A nanobody against a PAS-fold domain, followed edit by edit

The target is a PAS fold-3 domain-containing protein from the bacterium Alishewanella; the sequence below may be one domain of it. PAS domains are widespread sensory and signalling modules.

Target sequence: MLEKYSQLTPGAFFILERDKVGDYRLPSASESIYRITGYSAKTLKRKPHLFFVNVHPDDILQLQQQIQLSGRELQQLYVKCRFLHAAGHWVWLSIKAAPQYLNSGVRWCGFTYVVNPQA

The binder is a nanobody, numbered straight along its chain from the first residue.

Starting nanobody: QVQLVESGGGLVQPGGSLRLSCVDSRSLIFLSNLNWYRQAPGKERELVAALKAWGTADYADSVKGRFTISRDNAKNTVYLQMRDLKPEDTAVYYCNLRYPFRGLDDPWGQGTQVTVSS

Structure prediction before any mutation:
């Protein structure tokens, strides 16, 4: 029996926002973000910098450039990067997000999940 | 607690060079707007160089062509390369970061003295 109609790949939805002065916040994420990153959605809402500071130093410039391009051109954000899980090990994340303009800045509605480097 | 540490200041003759360094203990320089300020005794603090998170650099007219701001994200370090130093460059130099997150204080260092005299 193959009942996989609503089975989801372990991943998390999130909202990322950047205001007109360039400040980021993470107002919302699904609870599965905790398994993926080791930080709860509540923690990331209070301390959104944790999502960025834990990205591997060699990957963060590309991520920053893709976020800026995505917000400027309203292009889909698509990037893979290494993230230091709160438990102390690296995971590869695939990150996809669609930008939209708000009166107050840019909002990305996105999805992230762990990938295997061989996948 | 001090979150930024400047170094590389000193005494140098006119025409000389120094490279100032600033290390960020929070490791957020890669997302930050980066600034170098200086303050001579009895004068107002002035912006000397700024590097935006996207890598666009701006300089005060008095140092343009002589100073270069840069960063090394892997070392969490901001640099100010100063060349052709003049006596009027004598000041305490401060680095400052503007973090792109509400609720984080924008850190300042305690400064490093640069003295240009013969």
């Amino acid at each position: 029996m193959l009942e996989k109609y609503s089975q989801l790949t372990p991943g998390a939805f999130f909202i990322l926002e950047r205001d007109k002065v360039g400040d980021y916040r993470l107002p919302s994420a699904s609870e599965s973000i905790y398994r993926i990153t080791g930080y709860s959605a509540k923690t990331l809402k209070r301390k959104p910098h944790l999502f960025f500071v834990n990205v591997h130093p060699d990957d963060i410039l590309q991520l920053q450039q893709q976020i800026q391009l995505s917000g400027r051109e309203l292009q889909q954000l698509y990037v893979k990067c290494r993230f230091l899980h709160a438990a102390g090990h690296w995971v590869w994340l695939s990150i996809k997000a669609a930008p939209q303009y708000l009166n107050s800045g840019v909002r990305w509605c996105g999805f992230t999940y762990v990938v295997n480097p061989q996948a | 607690q001090v979150q930024l540490v400047e170094s590389g200041g000193g005494l140098v003759q006119p025409g000389g060079s120094l490279r100032l360094s600033c290390v960020d203990s929070r490791s957020l320089i890669f997302l930050s707007n980066l600034n170098w300020y200086r303050q001579a005794p009895g004068k107002e603090r002035e912006l000397v160089a700024a590097l935006k998170a996207w890598g666009t650099a701006d300089y005060a007219d008095s140092v343009k062509g002589r100073f270069t701001i840069s960063r090394d994200n892997a070392k969490n370090t901001v640099y100010l390369q100063m060349r052709d130093l003049k006596p009027e460059d004598t000041a305490v130099y401060y680095c400052n970061l503007r973090y792109p997150f509400r609720g984080l204080d924008d850190p300042w260092g305690q400064g490093t003295q640069v003295t240009v005299s013969s």

No binding was measured: the structures and the outcomes alike were computed by a model.

The site on the target joined two surfaces. One was helical and largely greasy, with Pro48, His49, Phe52, Val53, Ile60, Leu61 and Ile67, edged by the polar Gln64 and Gln68. The other was a strand region carrying charge, with Asp19, Asp23, Tyr24 and Arg25. In the starting nanobody, CDR1 residues Leu28, Phe30 and Leu31 covered the helices. CDR3 did the rest: Phe101 sat among Tyr24, Pro48, His49 and Phe52, Arg98 and Arg102 paired with Asp23 and Asp19, and Pro100 joined backbones with Tyr24. CDR2 added hydrogen bonds to Gln64 and Gln68.

Each trial below edited the working design, meaning the best design so far.

1. The first trial combined S27G, F30I and F101Y. Predicted binding was greatly reduced, and the working design stayed as it was. Ser27 had only grazed the target's Val53, while Phe30 had packed on Phe52 and Ile60, and Phe101 on Tyr24, Pro48, His49 and Phe52. The variant could not be placed reliably, so its new contacts are unknown. Tyrosine's added hydroxyl may have suited the greasy surroundings of Phe101 poorly.

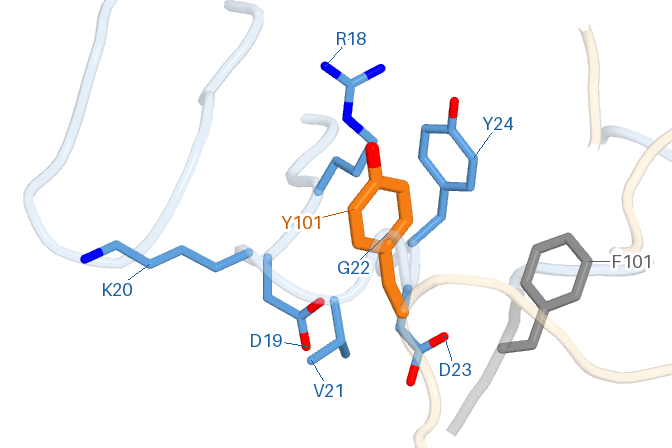
F101Y laid onto the earlier design's pose, with the old side chain gray, the new one orange and target residues Asp19, Asp23 and Tyr24 among those in blue. Each close-up shows one of several predicted models, with close polar atoms joined by dashes; the description keeps to bonds found in a majority of the models.

2. S27T, F30V and F101V came next. The model again predicted much weaker binding, so none of the three was kept. The same three binder positions were involved, and again no dependable placement emerged. Valine is smaller than phenylalanine and has no ring, so at position 101 it probably filled less of the space between the target's Tyr24 and Phe52.

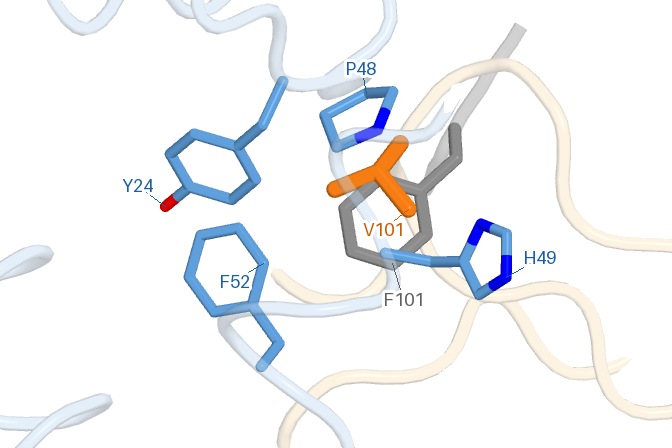
F101V beside target residues Tyr24, Pro48, His49 and Phe52.

3. This trial brought together L28V, F30W and R98G. Predicted binding fell sharply, and the working design was unchanged. Leu28 had packed on Val53, Phe30 on Phe52 and Ile60, and Arg98 had formed a salt bridge with Asp23. The variant's pose was too uncertain to read. Glycine has no side chain with which to answer Asp23, a likely part of the loss.

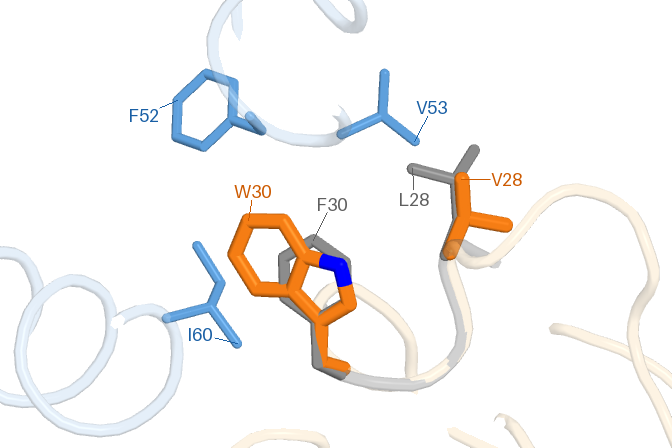
F30W and L28V laid onto the earlier design's pose, near target residues Phe52, Val53 and Ile60.

4. R98S, F101Y and L104A were tried together. Predicted binding was reduced, plainly but less severely than before, and the edits were dropped. Besides the roles of Arg98 and Phe101 already described, Leu104 had packed on the target's His49. No trustworthy pose showed what replaced these contacts. Serine carries no charge, so it could not have kept the salt bridge to Asp23.

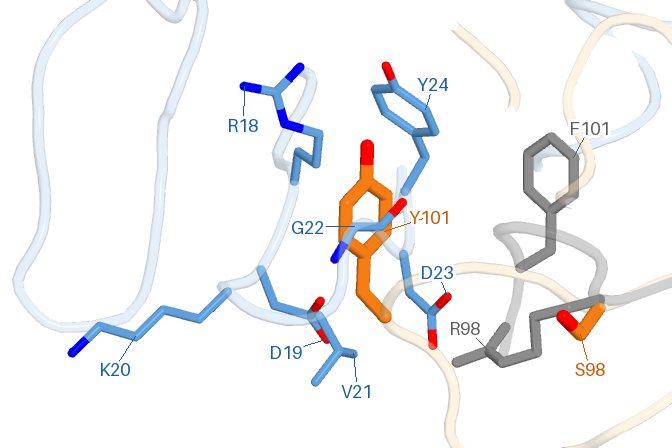
F101Y and R98S laid onto the earlier design's pose, with target residues Asp19, Asp23 and Tyr24 among those drawn.

5. The edits here were F30L, F101T and R102N. They left predicted binding greatly reduced and were not carried forward. Arg102 had paired with Asp19 and packed on Asp23, though it also lay near the like-charged Arg25. The new arrangement could not be resolved. Threonine, small and partly polar, was probably a poor stand-in for Phe101 against the target's greasy residues.

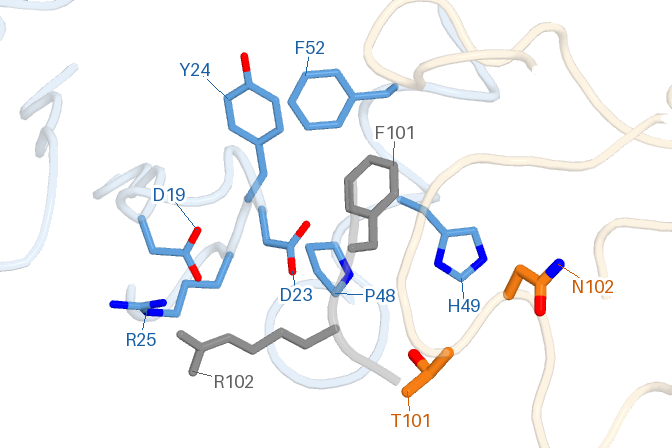
F101T and R102N laid onto the earlier design's pose, near target residues Asp19, Asp23, Tyr24, Arg25, Pro48, His49 and Phe52.

6. L31F, N33D and P100N formed the next set. Predicted binding was improved, and all three edits entered the working design. Leu31 had packed only on Phe52; Phe31 reached Tyr24, Phe52, Ile60, Gln64 and Ile67. Position 33 had no steady target contact before or after, and Asn100 kept the backbone link and packing with Tyr24. Nearby, the binder's Phe30 gave up Phe52 and gained Leu61, which Asn73 also met. The larger aromatic side chain at 31 may have helped by covering more greasy surface, but the edits were not separated.

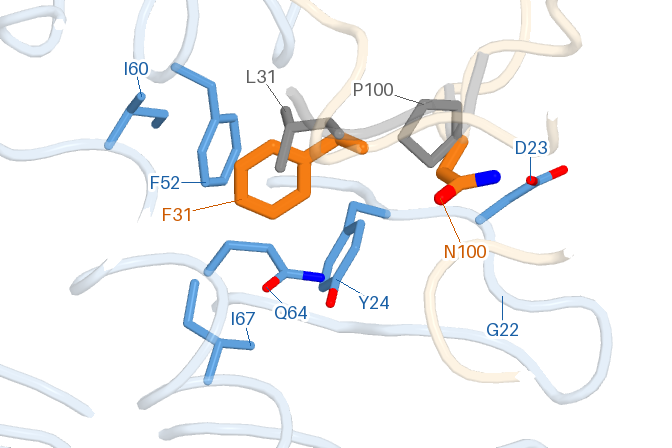
L31F and P100N near target residues Gly22, Asp23, Tyr24, Phe52, Ile60, Gln64 and Ile67.

7. L28F, F30S and F101L were then placed on the updated design. The result was a large drop in predicted binding, and all three were set aside. Phe30 had by now packed on Ile60, Leu61 and Gln64, with its backbone hydrogen-bonded to Gln64. The contacts of the variant could not be established. Small, polar serine probably covered those greasy neighbours poorly.

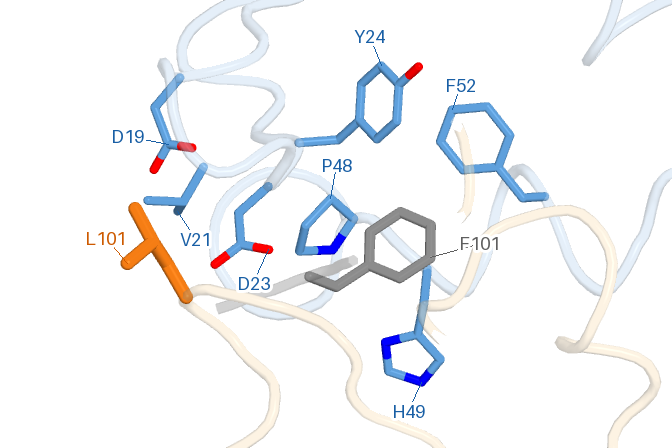
F101L laid onto the earlier design's pose, near target residues Asp19, Val21, Asp23, Tyr24, Pro48, His49 and Phe52.

8. This trial joined F30V, R98H and R102Y. Predicted binding was improved, and the working design took on all three. Val30 still packed on Leu61 and Gln64. His98 exchanged Arg98's salt bridge with Asp23 and its hydrogen bond to the backbone of Val21 for a hydrogen bond to, and packing on, Asp23. Tyr102 hydrogen-bonded to Asp19, packed on Asp19, Asp23, Tyr24 and Arg25, and linked backbones with Tyr24. One plausible benefit was removing Arg102's positive charge from beside the target's Arg25.

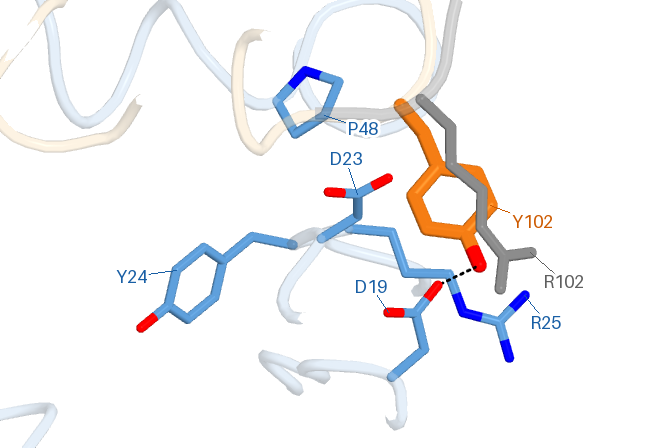
R102Y near target residues Asp19, Asp23, Tyr24, Arg25 and Pro48.

9. R26E, A53S and L104V followed. The model predicted improved binding, and these edits too were carried forward. The contacts do not explain why. Position 26 still only skirted Val53, position 53 stayed at the margin of Gln64, and Val104 packed on His49 just as Leu104 had. Elsewhere the binder's Leu28 gained His49, while Asn100 lost its packing on Gly22.

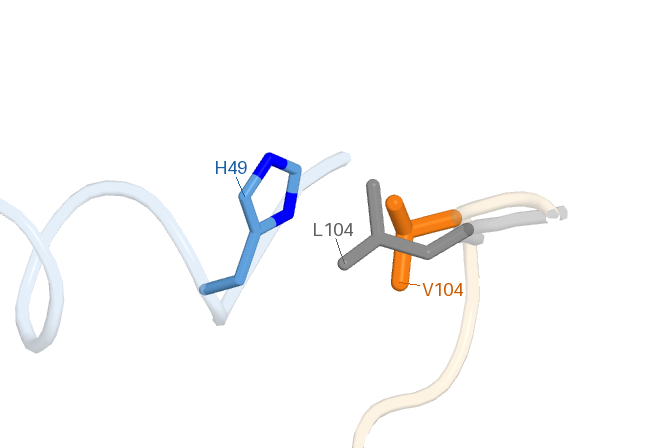
L104V beside target residue His49.

10. F31V, F101K and Y102R were introduced together. Predicted binding was greatly reduced, and the working design stood. The edits replaced two aromatic residues on the greasy surface and the tyrosine that met Asp19 and Arg25. No pose could be relied on. Lysine at 101 would have brought a positive charge among Pro48, His49 and Phe52, a likely source of trouble.

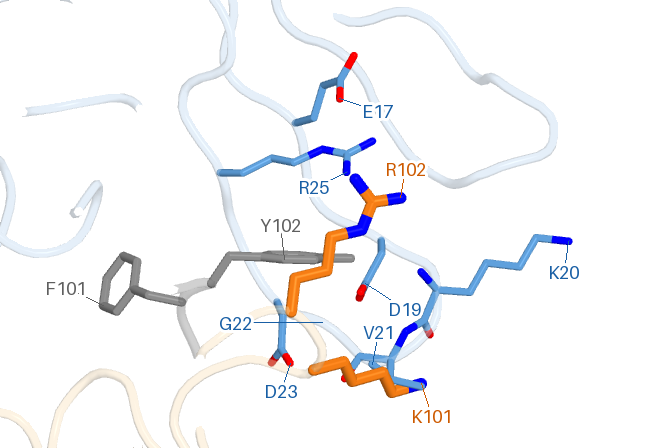
Y102R and F101K laid onto the earlier design's pose, with target residues Asp19, Asp23 and Arg25 among those drawn.

11. The next set was S53G, H98R and N100P, the last two restoring starting residues. It produced a large loss of predicted binding and was rejected. This pose was readable: Arg98 regained its salt bridge with Asp23, Pro100 kept the backbone link to Tyr24, and Leu28 even gained Phe52. Only Ser53's faint touch on Gln64 disappeared. These contacts do not account for so large a fall.

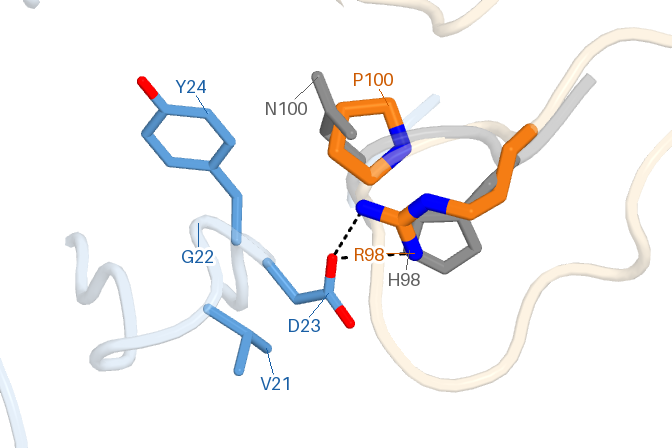
N100P and H98R near target residues Val21, Gly22, Asp23 and Tyr24.

12. L28P, F31R and G103P were tested as a group. Predicted binding dropped steeply, and nothing was carried over. Leu28 had packed on His49 and Val53, Phe31 on Tyr24, Phe52, Ile60 and Gln64, and Gly103 had lain close to Arg46 and Lys47. The variant's placement was unreliable. Arginine at 31 probably fitted badly because it put a charge against greasy Phe52 and Ile60.

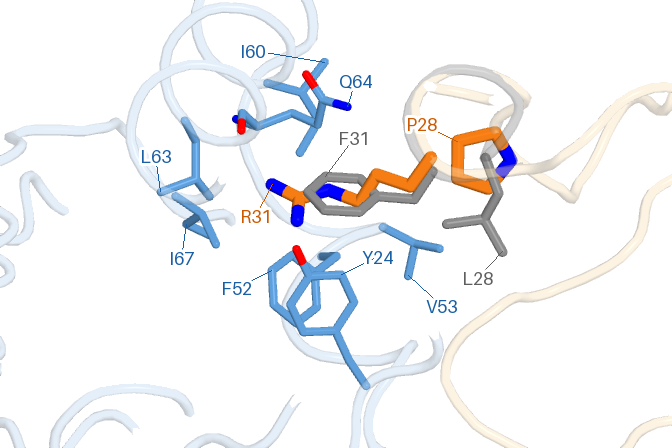
F31R and L28P laid onto the earlier design's pose, near target residues Tyr24, Phe52, Val53, Ile60, Leu63, Gln64 and Ile67.

13. Here the edits were Y99H, N100S and F101M. Predicted binding was again greatly reduced, leaving the working design in place. Tyr99 had made slight contact with Asp23, Asn100 had shared a backbone hydrogen bond with Tyr24, and Phe101 had held its usual greasy site. Their replacements could not be placed with certainty. Methionine is greasy but not aromatic, which may be why it did not substitute well for Phe101.

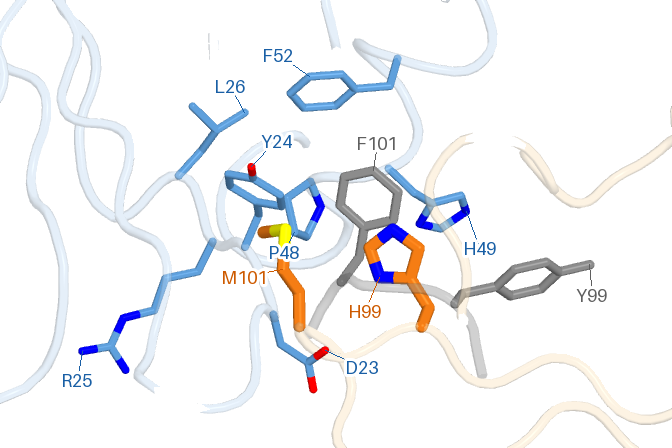
F101M and Y99H laid onto the earlier design's pose, near target residues Asp23, Tyr24, Arg25, Leu26, Pro48, His49 and Phe52.

14. E26A, F101Y and Y102H made up this trial. The outcome was much poorer predicted binding, and the edits were discarded. Glu26 had scarcely met Val53, whereas Phe101 and Tyr102 had both been central to the interface. Without a dependable pose, the new contacts stayed unknown. As before, the hydroxyl of Tyr101 may have been unwelcome in a greasy setting.

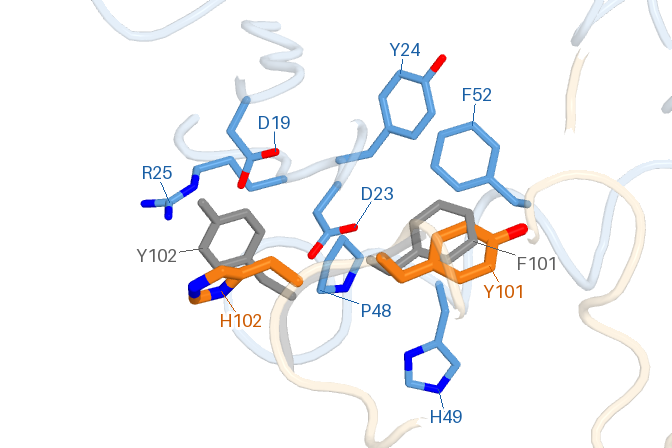
Y102H and F101Y near target residues Asp19, Asp23, Tyr24, Arg25, Pro48, His49 and Phe52.

15. F31L, W54D and A57T were combined next. Predicted binding was reduced, a plain rather than a large loss, and the working design did not change. Leu31 met the same four target residues as Phe31, Leu28 gained Phe52, and position 57 touched nothing steadily in either form. Asp54 lost Trp54's light contact with Gln68. The listed contacts offer only that small clue.

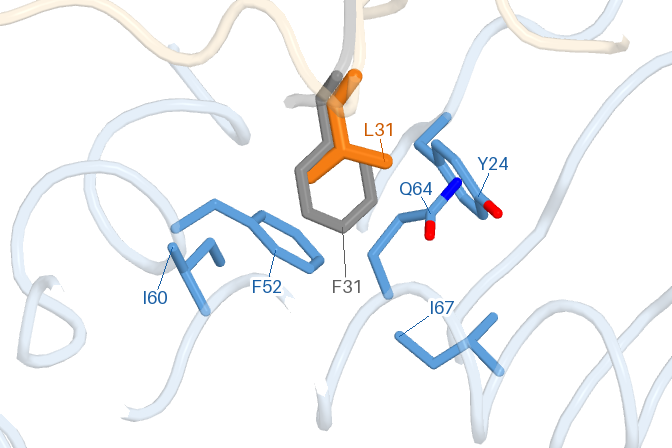
F31L near target residues Tyr24, Phe52, Ile60, Gln64 and Ile67.

16. This set held W54H, N100W and Y102W. It brought a large reduction in predicted binding and was not adopted. His54 remained near Gln68, and Trp100 kept the backbone link while adding packing on Tyr24 and Gln64. Trp102 kept its hydrogen bond to Asp19 but no longer packed on Asp19 or Tyr24, and His98 lost its packing on Asp23. The added bulk of two tryptophans may have disturbed this part of CDR3.

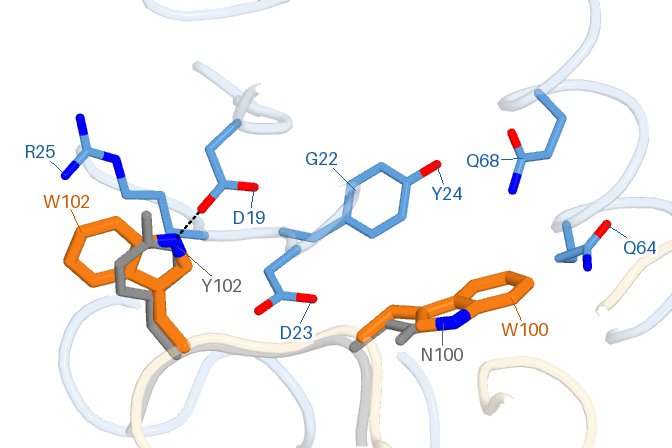
Y102W and N100W near target residues Asp19, Gly22, Asp23, Tyr24, Arg25, Gln64 and Gln68.

17. E26Q, L28V and Y102F were edited together. Predicted binding was greatly reduced, and the working design was retained. Gln26 grazed His49 and Val53, and Val28 packed on Phe52 and Val53 rather than His49 and Val53. Phe102 kept the backbone link to Tyr24 but packed only on Arg25. Lacking a hydroxyl, it also lost the hydrogen bond to Asp19, a probable contributor to the fall.

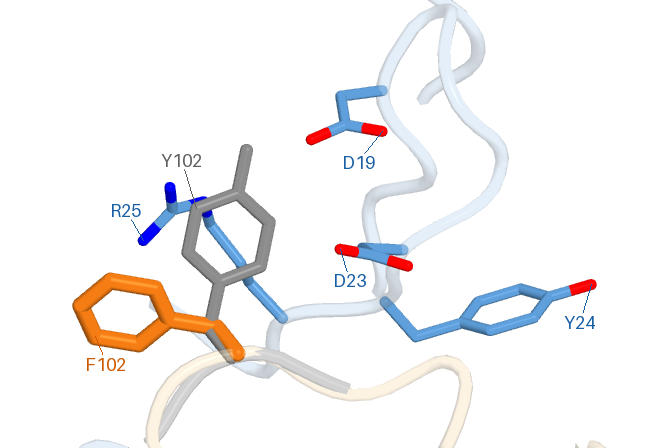
Y102F near target residues Asp19, Asp23, Tyr24 and Arg25.

The best design overall was therefore the one reached in trial 9, carrying L31F, N33D, P100N, F30V, R98H, R102Y, R26E, A53S and L104V. Its predicted binding was far better than that of the starting nanobody.

Final nanobody: QVQLVESGGGLVQPGGSLRLSCVDSESLIVFSDLNWYRQAPGKERELVAALKSWGTADYADSVKGRFTISRDNAKNTVYLQMRDLKPEDTAVYYCNLHYNFYGVDDPWGQGTQVTVSS

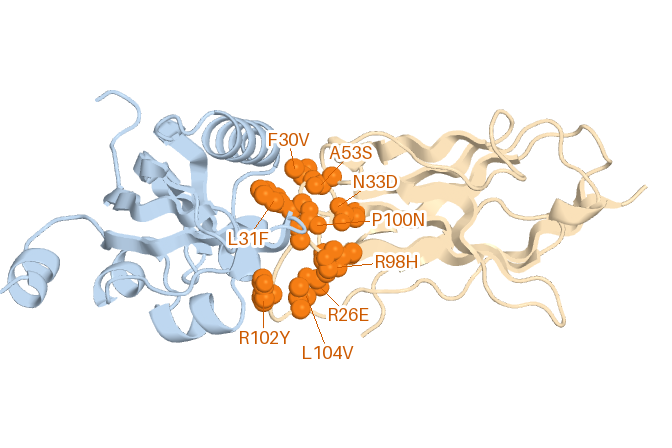
The whole final complex, with the target pale blue, the binder pale orange and the side chains that differ from the start shown as orange spheres.

What this target wants from a binder, as far as the predictions show, is a greasy, partly aromatic surface for its helices and a polar but not strongly positive one for its strands. Because every trial changed three residues, these lessons concern patterns, not proven single effects.

Position 101 gave the most consistent pattern. The predictions favored phenylalanine there, against Tyr24, Pro48, His49 and Phe52; every set that replaced it, whether with a smaller, polar, charged or other greasy residue, did worse. Position 31 also favored phenylalanine, and a charge there looks unwise. Leucine kept the same contacts in a set that lost less. Position 30 appears to accept valine beside Leu61 and Gln64, while positions 28 and 104 suit modest greasy residues near His49.

At position 102, tyrosine was favored because it could both pack and hydrogen-bond to Asp19; the sets with phenylalanine, tryptophan, histidine or a return to arginine all fell far behind. Histidine at 98 worked well beside Asp23, and regaining a salt bridge there did not rescue its set. Asparagine at 100 was the favored companion to the backbone link with Tyr24, though that link alone did not secure a good prediction. The choices to avoid are charges on the greasy helices, extra positive charge near Arg25, and judging an edit by its contact list alone.